The target was a nuclear pore complex subunit from the Bacteroidota/Chlorobiota group, or possibly one domain of it: MSEPINLEKTKNSPEIILDKGASIFKIAGRSIVEDPKDFYTPIYNWIEDYIKAPLKATNFVFDLEYFNSSSARQIMEIIMLLEKIPATGNKVKVDWLYEEGDEMSKERGDEIKLVSKLDFEIKEYPAEDF

The starting binder was a nanobody (VHH), numbered here sequentially rather than by an antibody scheme: QVQLQESGGGLVQAGGSLRLSCAASGSISDFDSLDWDRQAPGKQRELVATIYRSGSTVYADSVKGRFTISRDNAKNTVYLQMNSLKPEDTAVYYCNAKEVRGILDIEDYWGQGTQVTVSS

The site was mostly helical, with nonpolar target residues such as M76, M80, L81 and I112 set among charged ones such as E48, E77, K84 and E111. The binder's CDR3 lay against the target's F67, A72, M76 and their neighbours, while its CDR2 covered E48, I51, L81 and K84. In CDR1, binder D35 formed a salt bridge with target K84.

All structures and outcomes here were computed, and none was measured in an assay. Each step edited the best design up to that point, called the parent, and was compared with it.

## Step 1: K98R, E99Q, L104Y

All three edits fell in CDR3. K98 and E99 had no consistent contact with the target, and L104 rested against target E111. The variant was a keeper, predicted to bind better, and became the parent.

R98 reached target M80 and formed a salt bridge with E83, despite nearing the positive K117. Y104 added a hydrogen bond to target E111, while Q99 stayed uninvolved. The new polar contacts may have helped, but no edit could be credited alone.

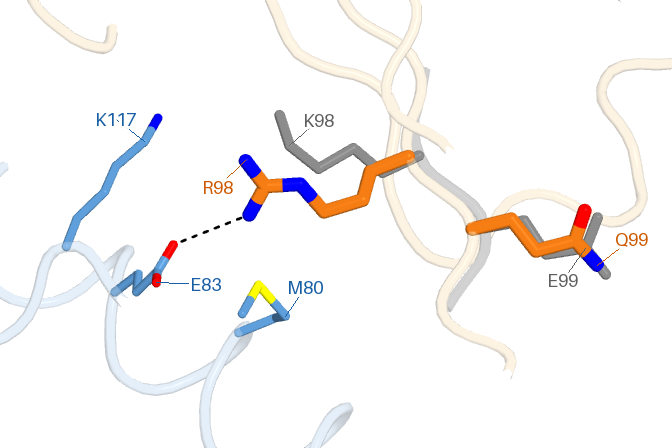
K98R and E99Q are shown with target M80, E83 and K117, with old side chains in gray, new ones in orange and target residues in blue. Dashes in these pictures mark polar contacts in a single prediction; the discussion ignores those that don't recur across predictions.

## Step 2: I103R

In CDR3, I103 lay against target F67, A72, M76, E111 and I112. Set against the parent, the I103R variant was predicted to bind far more weakly and was discarded.

It could not be placed reliably on the target. The patch was largely nonpolar, so burying a long, charged side chain there was probably costly, even with E111 nearby.

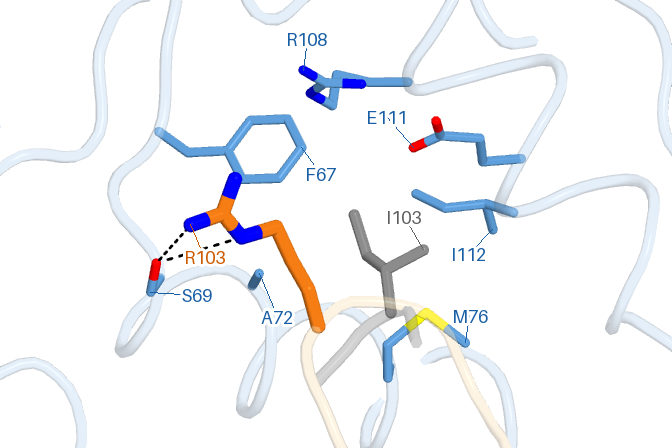
I103R is shown with target F67, A72, M76, E111 and I112.

## Step 3: S54L, I103V, Y104K

S54, in CDR2, hydrogen-bonded to target E48. I103 occupied the nonpolar patch, and Y104 touched and hydrogen-bonded to target E111. Predicted affinity worsened sharply with these edits, and the parent stayed.

Again no dependable binding geometry emerged. Losing the serine hydroxyl, shrinking residue 103 and adding a charge at 104 were all possible causes, and the step could not separate them.

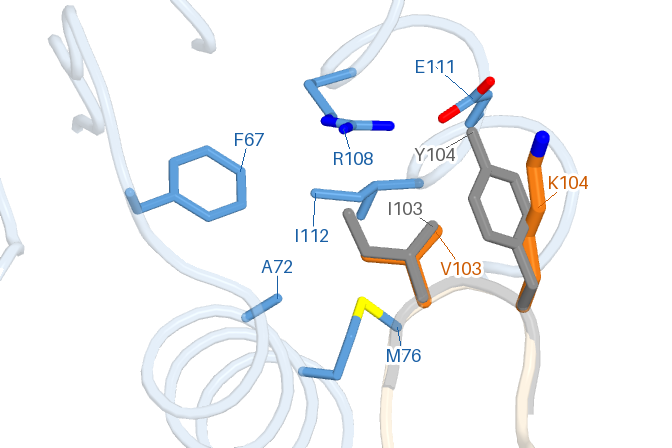
I103V and Y104K, laid onto the parent's pose, are shown with target F67, A72, M76, R108, E111 and I112.

## Step 4: D32F, I103L

D32, in CDR1, held its negative charge near target E77, and I103 still covered the patch around target F67 and M76. The variant was expected to bind better and became the parent.

F32 settled against target E77, M80 and L81, whereas L103 only grazed A72. Binder R53 gained a salt bridge with target E77, and binder Y104 reached R108 but lost its hydrogen bond to E111. Trading charge repulsion for nonpolar contact at 32 was a plausible explanation, although the edits were not tested separately.

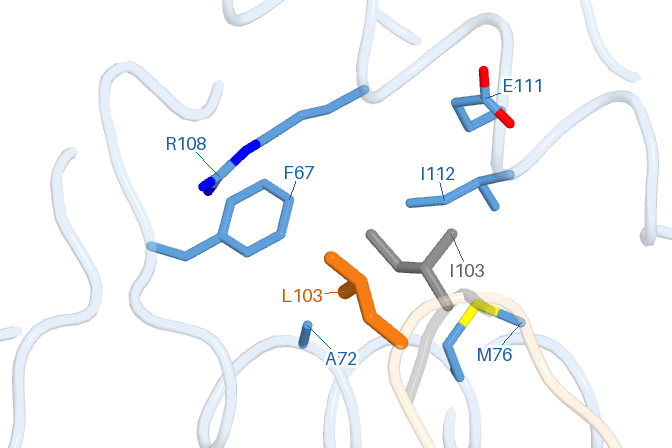
I103L is shown with target F67, A72, M76, R108, E111 and I112.

## Step 5: Y104W

Y104, in CDR3, leaned on target R108, E111 and I112. Compared with the parent, the Y104W variant was predicted to bind more weakly and was set aside.

W104 kept those neighbours, reached target M76 and hydrogen-bonded to E111. These added contacts did not explain the loss, though the larger ring may have been awkward to accommodate.

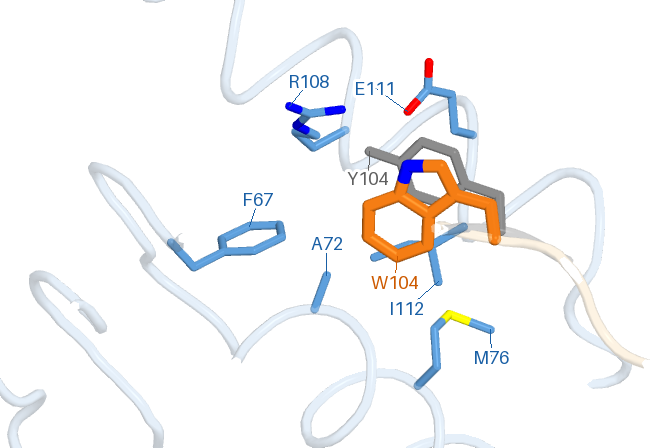
Y104W is shown with target M76, R108, E111 and I112.

## Step 6: F32Y, V100M

F32 touched target E77, M80 and L81. V100, in CDR3, lay against target R73 and M76, and its backbone hydrogen-bonded to R73. Modelled affinity fell steeply, so the parent was retained.

Y32 no longer reached target L81. M100 kept its neighbours but lost the backbone hydrogen bond, and binder Y52 came away from target E48. Either a hydroxyl near nonpolar surface or the longer methionine could have disturbed the fit.

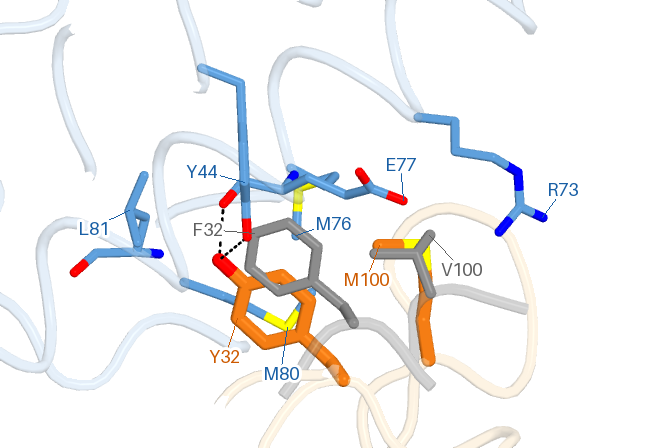
F32Y and V100M are shown with target R73, M76, E77, M80 and L81.

## Step 7: F32E

This edit replaced the CDR1 ring lying on target E77, M80 and L81 with an acidic side chain. The F32E variant was dropped, being predicted to bind far worse.

E32 formed a salt bridge with target R73, but it lost L81 and put a negative charge beside E77, as D32 had. Repulsion and poorer nonpolar coverage probably outweighed the new ion pair.

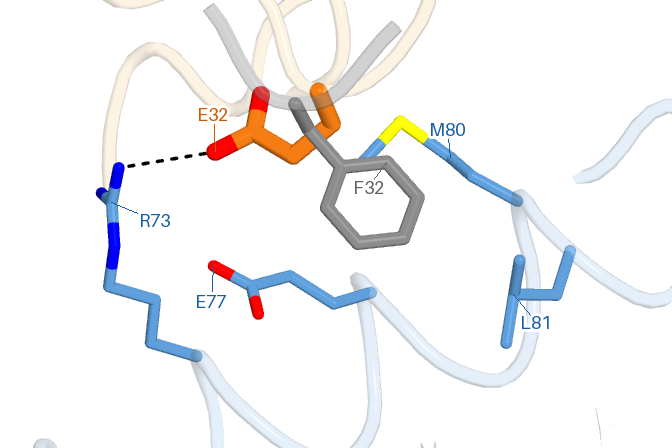
F32E is shown with target R73, E77, M80 and L81.

## Step 8: S54R

S54, in CDR2, made a hydrogen bond to target E48. Relative to the parent, the S54R variant had weaker predicted binding and was not kept.

Arginine might have seemed a natural partner for glutamate, but R54 instead lay along target Y44 and hydrogen-bonded to N45. Binder S56 took up a hydrogen bond to E48. The short serine apparently suited this spacing better.

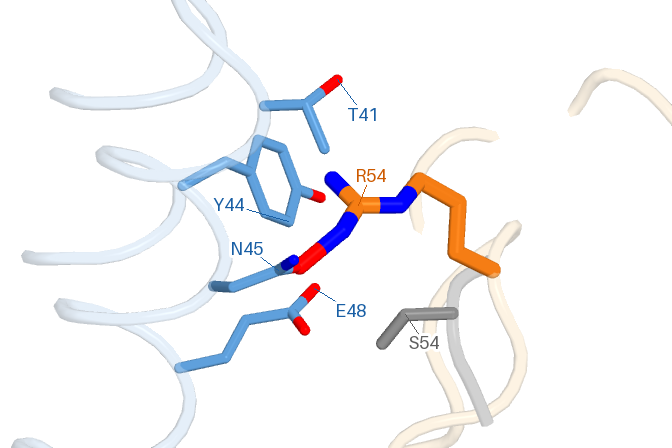
S54R is shown with target Y44, N45 and E48.

## Step 9: T50D

T50, in CDR2, sat against target K84. With T50D, computed affinity worsened greatly, and the parent stood.

The variant's position on the target was too uncertain to read contacts from. K84 was already paired with binder D35, so another carboxylate may have been poorly compensated in a partly buried spot.

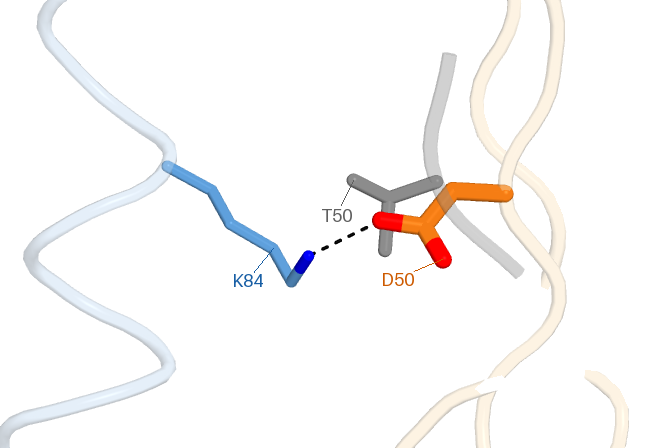
T50D is shown with target K84.

## Step 10: Y104L

Y104 touched target R108, E111 and I112, and this edit restored the original CDR3 leucine. The Y104L variant was kept as the new parent, with better predicted binding.

L104 contacted target E111 and V115, and binder L103 now reached target F67 and I112. The smaller side chain may have let its neighbour settle into the nonpolar patch, which would also fit the tryptophan result. Tyrosine had thus been unnecessary, at least in this background, despite arriving in a successful step.

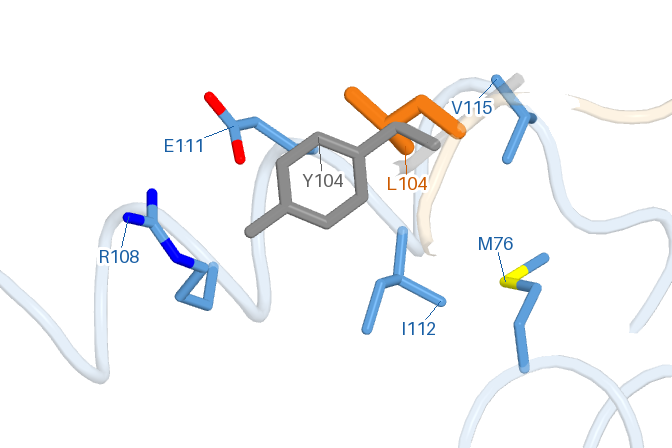
Y104L is shown with target R108, E111, I112 and V115.

## Step 11: G102P

G102, in CDR3, only brushed target R73 and M76. Against the parent, the G102P variant was predicted to bind much more weakly and was rejected.

P102 made no lasting contact. Binder V100 lost its backbone hydrogen bond to target R73, and binder L103 left F67. Glycine allows backbone angles that proline forbids, so the edit probably distorted the loop that positioned both residues.

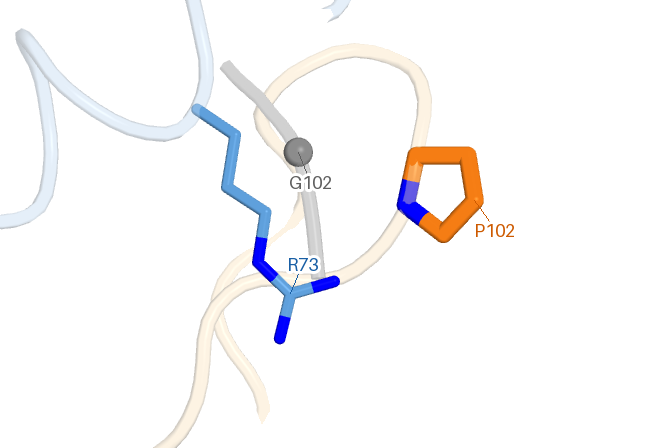
G102P is shown with target R73.

## Step 12: Y52S, R53G, S56P

In CDR2, Y52 touched target E48, L81 and K84, and S56 touched E48. R53 formed a salt bridge with target E77 while lying near the positive R73. Predicted affinity dropped substantially, leaving the parent in place.

S52 offered only a hydrogen bond to target E48, P56 still touched that residue, and G53 made no regular contact. Binder D35 also lost its salt bridge with target K84. The lost packing and ion pairs probably mattered, but the blame could not be divided among the edits.

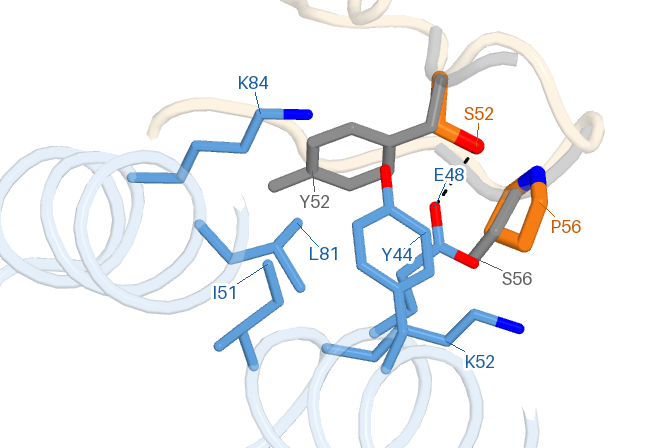
Y52S and S56P are shown with target E48, K52, L81 and K84.

## Step 13: Y52L

The ring of Y52, in CDR2, spanned target E48, L81 and K84. The Y52L variant was predicted to bind better and took over as the parent.

L52 kept target E48 and L81 but gave up K84, which binder L47 now touched. Binder F32 reached target Y44, and binder S56 hydrogen-bonded to target K52. Leucine seemed to preserve the nonpolar contact while letting the surrounding residues fit more closely.

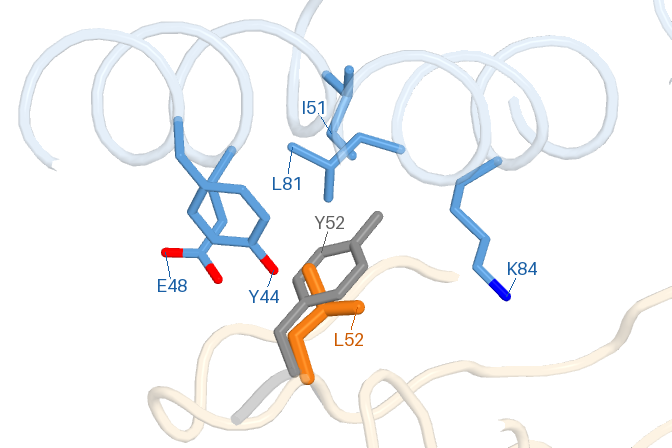
Y52L is shown with target Y44, E48, L81 and K84.

## Step 14: D35Q, L103F

D35, in CDR1, held the salt bridge with target K84. L103, in CDR3, contacted target F67, A72, M76, R108 and I112. Variant and parent were predicted to bind about equally, so the parent remained.

Q35 hydrogen-bonded to target K84, and F103 added E111 to the leucine's contacts. Binder S56 lost its bond to target K52. Both edits may have been tolerated, or a gain from one may have hidden a loss from the other.

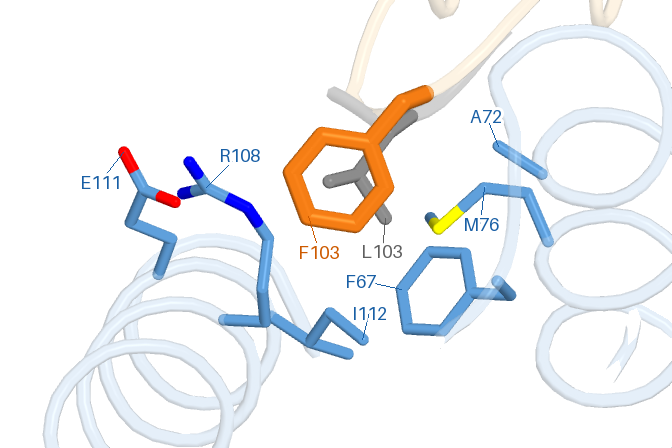
L103F is shown with target F67, A72, M76, R108, E111 and I112.

## Step 15: F32S, R98Y, L104V

F32, in CDR1, covered target Y44, E77, M80 and L81. In CDR3, R98 touched target M80 and paired with E83 near K117, while L104 lay against E111, I112 and V115. Modelled affinity was roughly maintained, and the edits were not carried forward.

S32 made only a hydrogen bond to target E77. Y98 kept M80 but shed both the salt bridge and the repulsion from K117, and V104 preserved the leucine's contacts. Losses and gains may have cancelled.

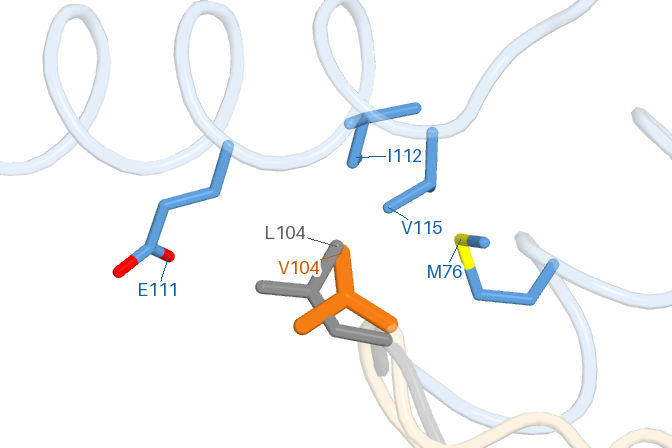
L104V is shown with target M76, E111, I112 and V115.

## Step 16: L52Y, S56N, I106V

In CDR2, L52 touched target E48 and L81, and S56 touched E48 and hydrogen-bonded to K52. I106, in CDR3, rested on target M80. The variant was dropped, with far worse predicted binding.

Y52 regained target K84 while binder L47 lost it. N56 hydrogen-bonded to both E48 and K52 on the target, and V106 touched M76 and M80. Undoing step 13 probably contributed, but the contacts did not explain so large a loss.

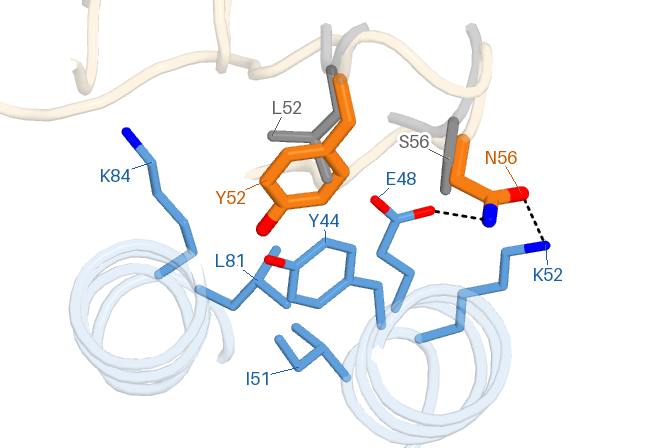
L52Y and S56N are shown with target E48, K52, L81 and K84.

## Step 17: F32S

This time the CDR1 ring covering target Y44, E77, M80 and L81 was replaced on its own. Beside the parent, the F32S variant was predicted to bind more weakly and was not adopted.

S32 again made just a hydrogen bond to target E77, which apparently could not replace the ring's packing. Binder R98 also came near the positive K84 of the target. The result suggested that R98Y, L104V or both had offset this cost in step 15.

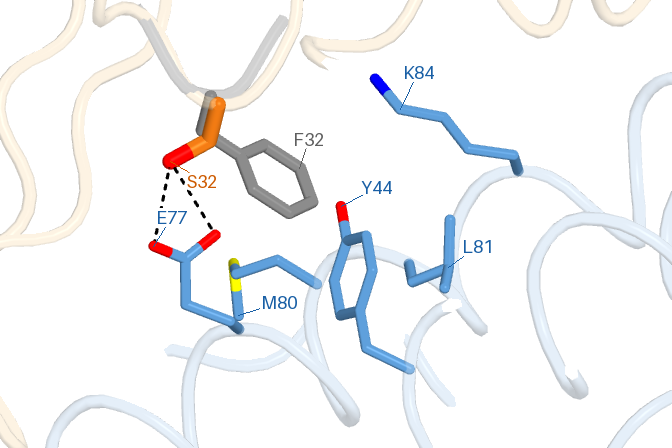
F32S is shown with target Y44, E77, M80, L81 and K84.

## The design and its interface

The best design was the one from step 13, which had a confidently modelled interface and was predicted to bind far better than the start. It carried D32F, Y52L, K98R, E99Q and I103L, with position 104 back at leucine.

Its sequence was: QVQLQESGGGLVQAGGSLRLSCAASGSISDFFSLDWDRQAPGKQRELVATILRSGSTVYADSVKGRFTISRDNAKNTVYLQMNSLKPEDTAVYYCNARQVRGLLDIEDYWGQGTQVTVSS

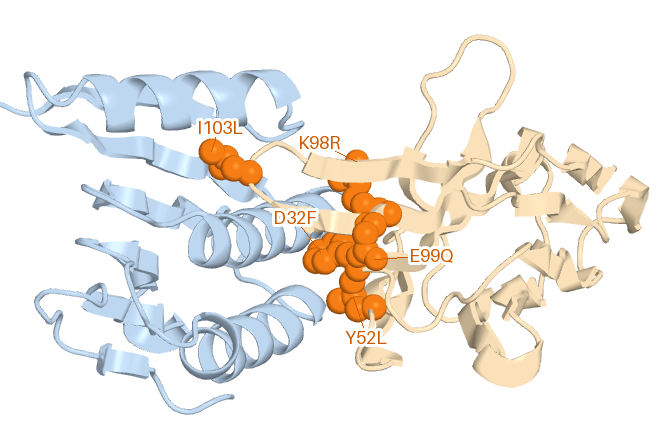
The final complex is shown with the target in pale blue, the binder in pale orange and the side chains that differ from the start as orange spheres.

The predictions favored well-fitted nonpolar side chains on the target's nonpolar surfaces. At binder position 32, phenylalanine against target Y44, E77, M80 and L81 did better than serine or glutamate. At 52, leucine beside target L81 did better than tyrosine. Position 103 appeared to need a hydrophobic residue for target F67, A72, M76 and I112, while 104, near I112 and V115, favored leucine over tyrosine or tryptophan.

Polar contacts surrounded this packing. Binder S54 hydrogen-bonded to target E48, S56 to K52, and the V100 backbone to R73. Binder D35, R53 and R98 paired with target K84, E77 and E83 respectively, although none of these salt bridges was tested alone.

The predictions argued against acidic residues at binder positions 32 and 50, arginine at 54 or 103, and proline in place of G102. On this target they favored side chains that fitted the space and preserved their neighbours' contacts over those that merely added bulk or a complementary charge.